Engineer: The target is a DUF35 domain-containing protein from Mycolicibacterium thermoresistibile, and its site mixes exposed strand backbone, hydrophobic side chains and charges of both signs. How does a nanobody satisfy all of these at once?

The target sequence is: MMVDLDARHFSPAARGELWLPRCPRCHRWWWYPTEFGPCCASGYEWVEVPASGHVFTTTEVHRRFVDDFEIPYRVGLVIPDAAPEIRLVVRFRGRPQVGTPVRLDGVATTGAGSALVFAPA

The starting nanobody is: QVQLVESGGGLVQAGDSLRLSCAASGRTSSYLGDGWFRQALGKEREFVAVIKRSDGSTYYTDSVKGRFTISRDNAKNTVYLQMNSLKPEDTAVYYCARVLALTPDPSGWVNDAGYWGQGTQVTVSS

Here is the predicted structure of the unmutated complex.
Amino acid sequence: MMVDLDARHFSPAARGELWLPRCPRCHRWWWYPTEFGPCCASGYEWVEVPASGHVFTTTEVHRRFVDDFEIPYRVGLVIPDAAPEIRLVVRFRGRPQVGTPVRLDGVATTGAGSALVFAPA
Amino acid sequence: QVQLVESGGGLVQAGDSLRLSCAASGRTSSYLGDGWFRQALGKEREFVAVIKRSDGSTYYTDSVKGRFTISRDNAKNTVYLQMNSLKPEDTAVYYCARVLALTPDPSGWVNDAGYWGQGTQVTVSS
Repeated sequence: MMVDLDARHFSPAARGELWLPRCPRCHRWWWYPTEFGPCCASGYEWVEVPASGHVFTTTEVHRRFVDDFEIPYRVGLVIPDAAPEIRLVVRFRGRPQVGTPVRLDGVATTGAGSALVFAPA
Repeated sequence: QVQLVESGGGLVQAGDSLRLSCAASGRTSSYLGDGWFRQALGKEREFVAVIKRSDGSTYYTDSVKGRFTISRDNAKNTVYLQMNSLKPEDTAVYYCARVLALTPDPSGWVNDAGYWGQGTQVTVSS
């Protein structure tokens, strides 16, 4: 069973909605979801949560790894408010500091794939 | 932290209307919407109505569709439940709550709600 992240995660995120996968039995959050399902069920339930979190890590990229991104750009990990056990790989708008609140602000899509964009809250 | 206080309950006859209010005070972190839930004697608390904060979308349990309307007044920080054509089966303690997550199956929304109010009794006599 393949997980369609474009449909489940990125398309809603383009509308400002943060959808995350969890086990429907024990409610453990998973990122990245595997094609074999979570710990105690055969598939994930995808749940809308508040589109907010805080910066876990951030760094600035000075090398072109993604053709469509202007360099330098900032990437890092966000801990969602609703799902503190997971880390989302994101691009940052602005220069938010570690530990500060951020909110979902769109999706950046390139030939290499999609990334959530988070901005200072 | 946010505190929610329900009001507007009472004893009414079948066919009557009531309007419940849920006044919010204090600050809260992120949430998805406001909800009304109810608990009849001897039964588990169940979802009645939810209004999403982001776009005002509304959701209702099947037994109240067409009779109940949830609304929000952002200026007053108050959520309402207009209950029309009340039936004895609507008798319950009604609670407002903040909805923190939304699963595809509404039967589980009670488990993702928080900041519960104290409840207000609605009794509908035949």

Analyst: All structures and binding changes here are computed, and no measurement confirms them. Numbering runs sequentially along each chain, without an antibody scheme.

In the nanobody's CDR1, S30 hydrogen-bonds to target S52 and D81 and rests against P50, while L32 covers target E48, V49 and P50. K52 in CDR2 forms a salt bridge with target E48. In CDR3, L102 makes a backbone hydrogen bond with E48, T103 lies against target V47, and D112 pairs with target R22.

Engineer: What does L102F do in CDR3?

Analyst: It ranks worse than the start. Phenylalanine keeps the backbone bond to target E48 and adds packing there, but nanobody S30 loses its hydrogen bond to target D81. The ring may shift the binder enough to cost more than it gains.

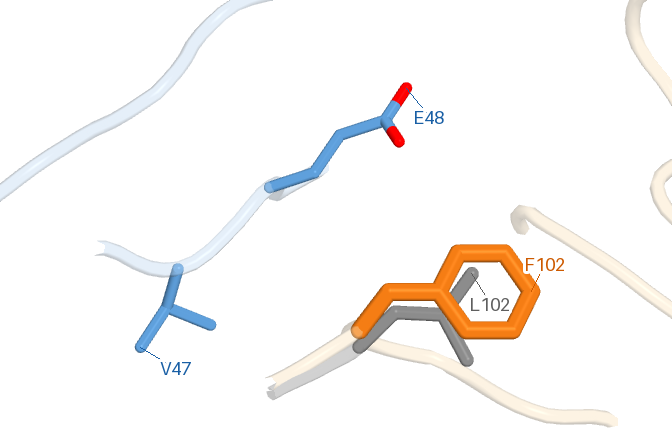
Close-up of L102F with target V47 and E48, showing the old side chain in gray, the new one in orange and target residues in blue. Here and below, any dashes link polar atoms that lie close in one sampled model; only those that persist from model to model count as bonds in the text.

Engineer: And L100A, in the same loop?

Analyst: Computed binding goes down. Leucine only grazes target V49 and P50, and alanine grazes those and E48, so the contacts don't explain the drop. Leucine may help support the loop's shape.

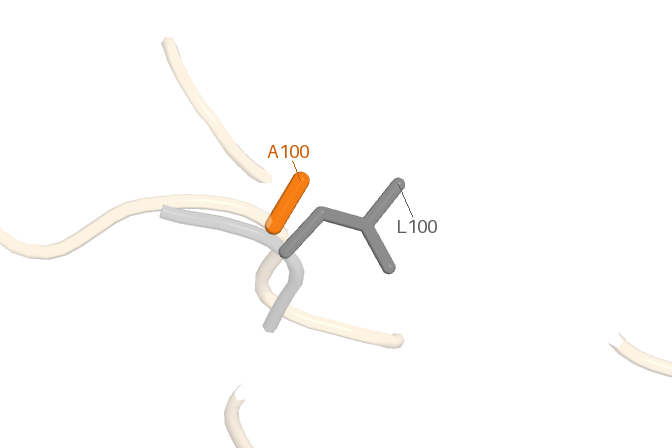
Close-up of L100A, with no target residue near enough to be drawn.

Engineer: What about S30K in CDR1?

Analyst: This design is far less likely to bind, by the model. Serine's hydrogen bonds to target S52 and D81 give way to a complex that cannot be placed reliably. Lysine could in principle pair with D81, but is probably too long for this spot.

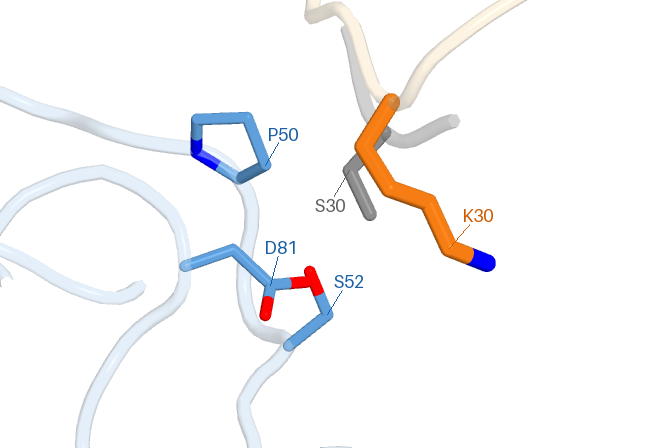
Close-up of S30K with target P50, S52 and D81.

Engineer: How does P104R fare in CDR3?

Analyst: It is predicted to be neutral. Proline only brushes target W46, whereas arginine reaches target W19 but brings its positive charge near target R8. Nanobody S30 also loses contact with P50, and L32 with V49. Gains and costs may cancel, and the start remains the working design.

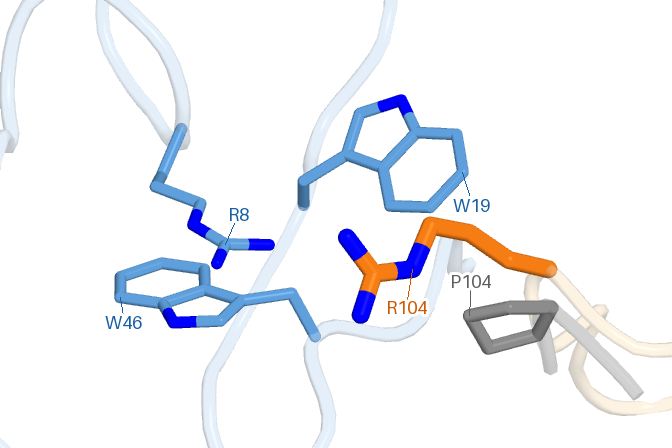
Close-up of P104R with target R8, W19 and W46.

Engineer: What happens with S30W?

Analyst: It ranks far worse. No dependable binding arrangement emerges, so the new contacts can't be read. A bulky indole seems a poor fit where a small hydroxyl meets target S52 and D81.

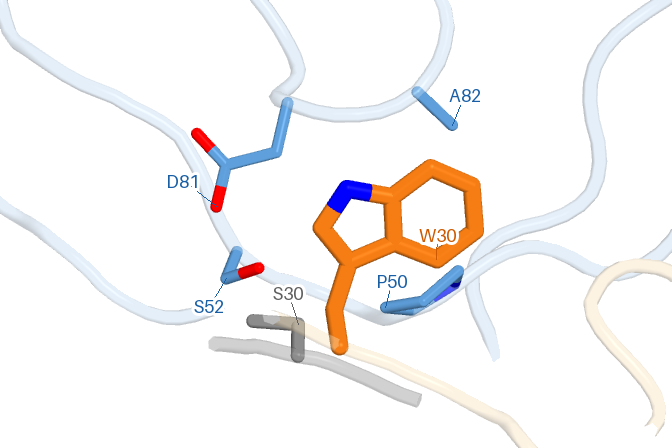
Close-up of S30W with target P50, S52, D81 and A82.

Engineer: And S30N?

Analyst: The mutation is predicted to be deleterious. Like serine, asparagine touches target P50 and hydrogen-bonds to S52 and D81. The contacts offer no explanation, though the larger amide may make those bonds with poorer geometry.

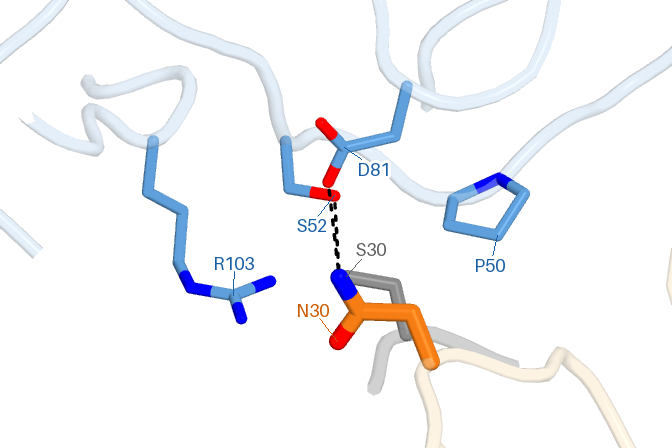
Close-up of S30N with target P50, S52, D81 and R103.

Engineer: What does T103P do in CDR3?

Analyst: Computed binding goes up, and this becomes the working design. Both residues lie against target V47, so no new partner accounts for the gain. Proline restricts the backbone, and may hold the loop in a shape that suits the target strand.

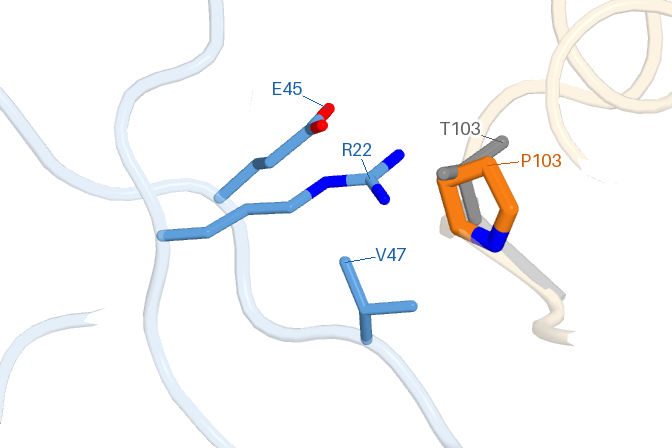
Close-up of T103P with target R22, E45 and V47.

Engineer: From that design, what about P103I?

Analyst: It ranks far worse. Proline's contact with target V47 is replaced by an uncertain placement of the whole binder. Isoleucine is hydrophobic too, which suggests that proline's shape or rigidity is what matters. Proline stays.

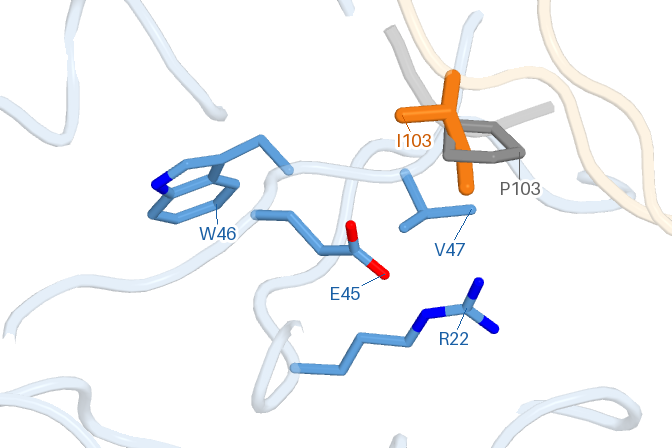
Close-up of P103I with target R22, E45, W46 and V47.

Engineer: How about L32V in CDR1?

Analyst: Its ranking is essentially unchanged. The shorter valine still covers target E48, V49 and P50, so either aliphatic residue seems adequate. Elsewhere, nanobody D55 comes near the like-charged target E17. The working design keeps leucine.

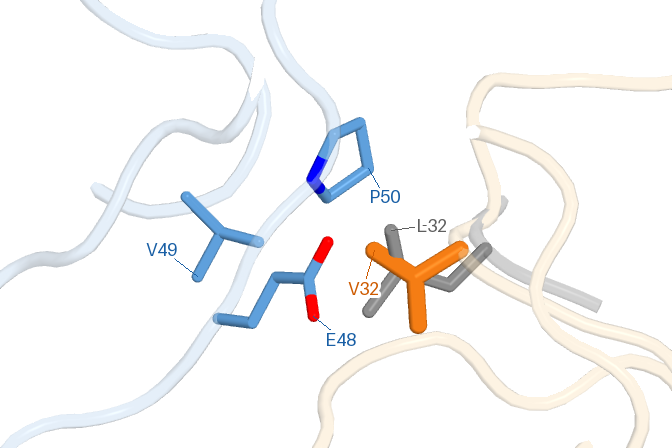
Close-up of L32V with target E48, V49 and P50.

Engineer: What does S30N do with T103P in place?

Analyst: By the model, it is again less likely to bind. Asparagine retains the hydrogen bonds to target S52 and D81 and the contact with P50, but lacks the packing that serine makes against D81 in this design. Serine may simply sit more snugly.

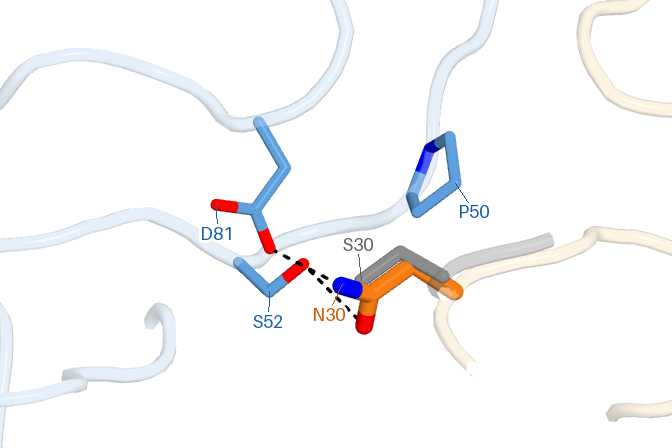
Close-up of S30N with target P50, S52 and D81.

Engineer: And L100W in CDR3?

Analyst: It is predicted to be strongly deleterious. Leucine makes only glancing contact with target P50, yet with tryptophan the complex has no trustworthy arrangement. Since alanine also ranks below leucine, the loop may need a medium-sized side chain here.

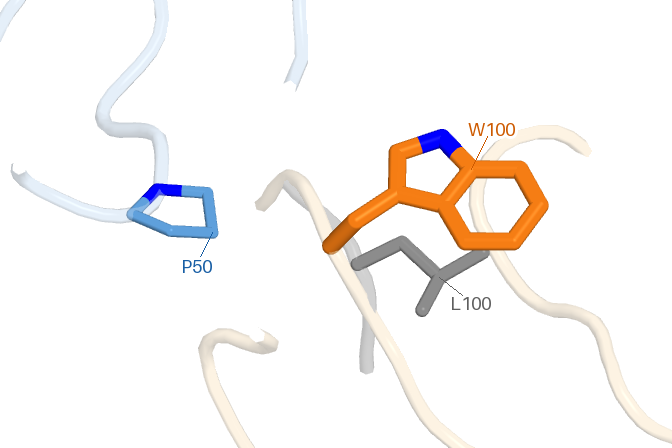
Close-up of L100W with target P50.

Engineer: What comes of P104E?

Analyst: It ranks better, so the working design now carries T103P/P104E. Proline only skims target E45 and W46. Glutamate forms a salt bridge with target R8, lies against W19 and W46, and makes a backbone hydrogen bond with W46.

Unlike proline, glutamate has a backbone NH to offer a strand. Arginine has one too and also reaches W19, yet gives no predicted gain in the starting design. That points to the charge matching R8, although the two backgrounds differ at position 103.

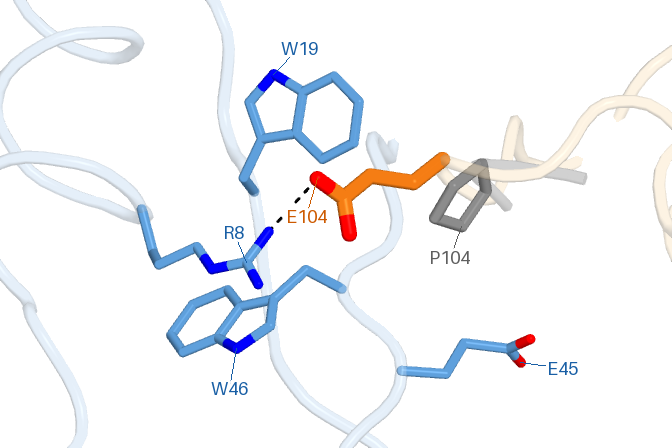
Close-up of P104E with target R8, W19, E45 and W46.

Engineer: On that background, what about S30D?

Analyst: Computed binding stays about level. Aspartate keeps the hydrogen bond to target S52 and loses serine's contacts with D81, while gaining contact with P50 and a salt bridge to the target's R103. The charge pair may offset that loss, which would explain why aspartate is tolerated where the similarly sized asparagine is not. Serine is retained.

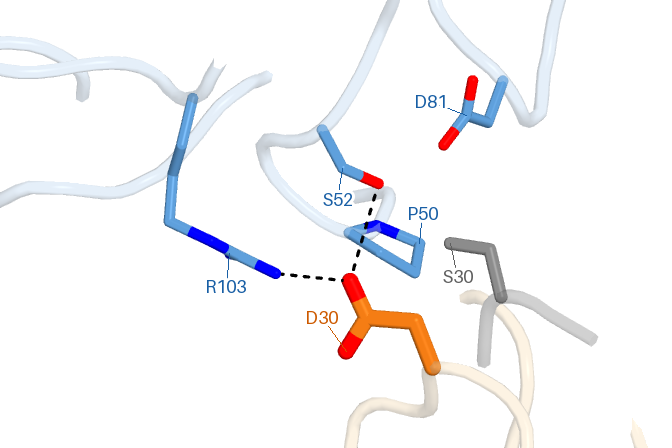
Close-up of S30D with target P50, S52, D81 and R103.

Engineer: How does P103I fare next to E104?

Analyst: This design ranks worse. Isoleucine touches target V47 as proline does, but nanobody E104 loses its backbone bond with target W46. That supports the idea that proline positions the neighbouring backbone, and the mutation is dropped.

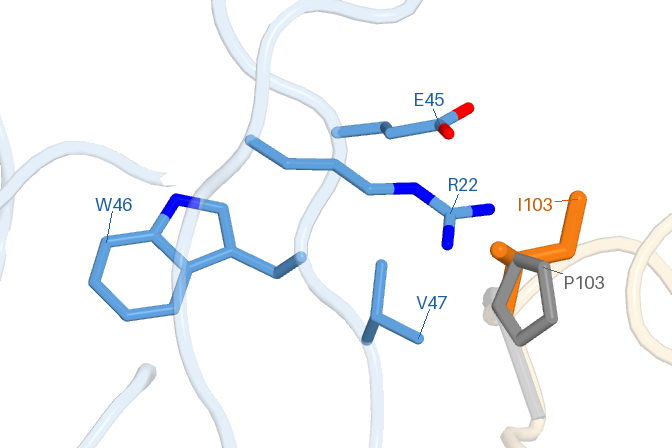
Close-up of P103I with target R22, E45, W46 and V47.

Engineer: And Y31W in CDR1?

Analyst: The prediction is neutral. Either ring sits at the fringe of target P50, so the larger one appears to add little, and nanobody S30 loses its packing against D81. Tyrosine stays.

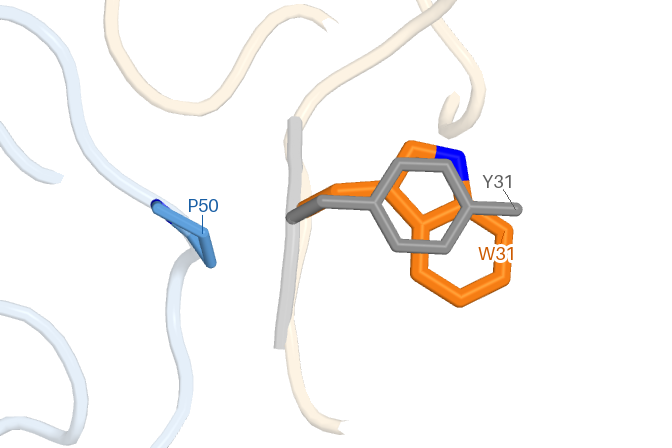
Close-up of Y31W with target P50.

Engineer: Which design is best overall?

Analyst: T103P/P104E, which ranks far better than the start and has a confidently predicted interface.

Its sequence is: QVQLVESGGGLVQAGDSLRLSCAASGRTSSYLGDGWFRQALGKEREFVAVIKRSDGSTYYTDSVKGRFTISRDNAKNTVYLQMNSLKPEDTAVYYCARVLALPEDPSGWVNDAGYWGQGTQVTVSS

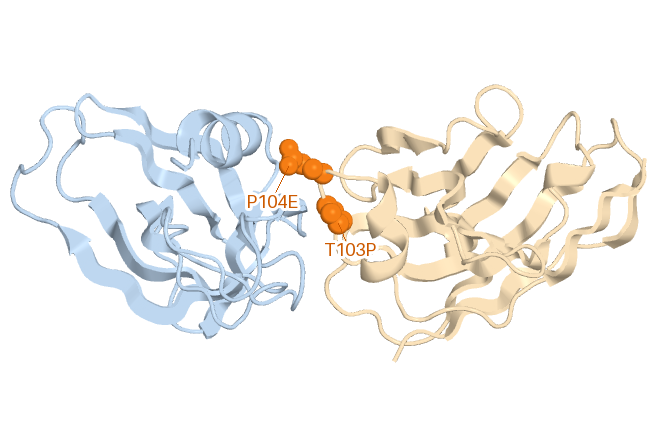
The whole final complex, with the target in pale blue, the nanobody in pale orange and side chains that differ from the start as orange spheres.

Engineer: So what does this target want from a binder?

Analyst: The predictions favor a CDR3 that follows the target strand, with backbone hydrogen bonds from L102 to E48 and from E104 to W46, and a rigid proline between them against V47. They favor an acidic side chain at 104, facing target R8 and lying against W19 and W46. Nanobody D112 pairs with target R22, and K52 with E17 and E48, though neither position is varied here.

In CDR1, they favor serine at 30 beside target S52 and D81, with aspartate a comparable option, and leucine or valine at 32 over E48 and P50. They weigh against lysine, tryptophan or asparagine at 30, alanine or tryptophan in place of L100, phenylalanine at 102 and isoleucine at 103.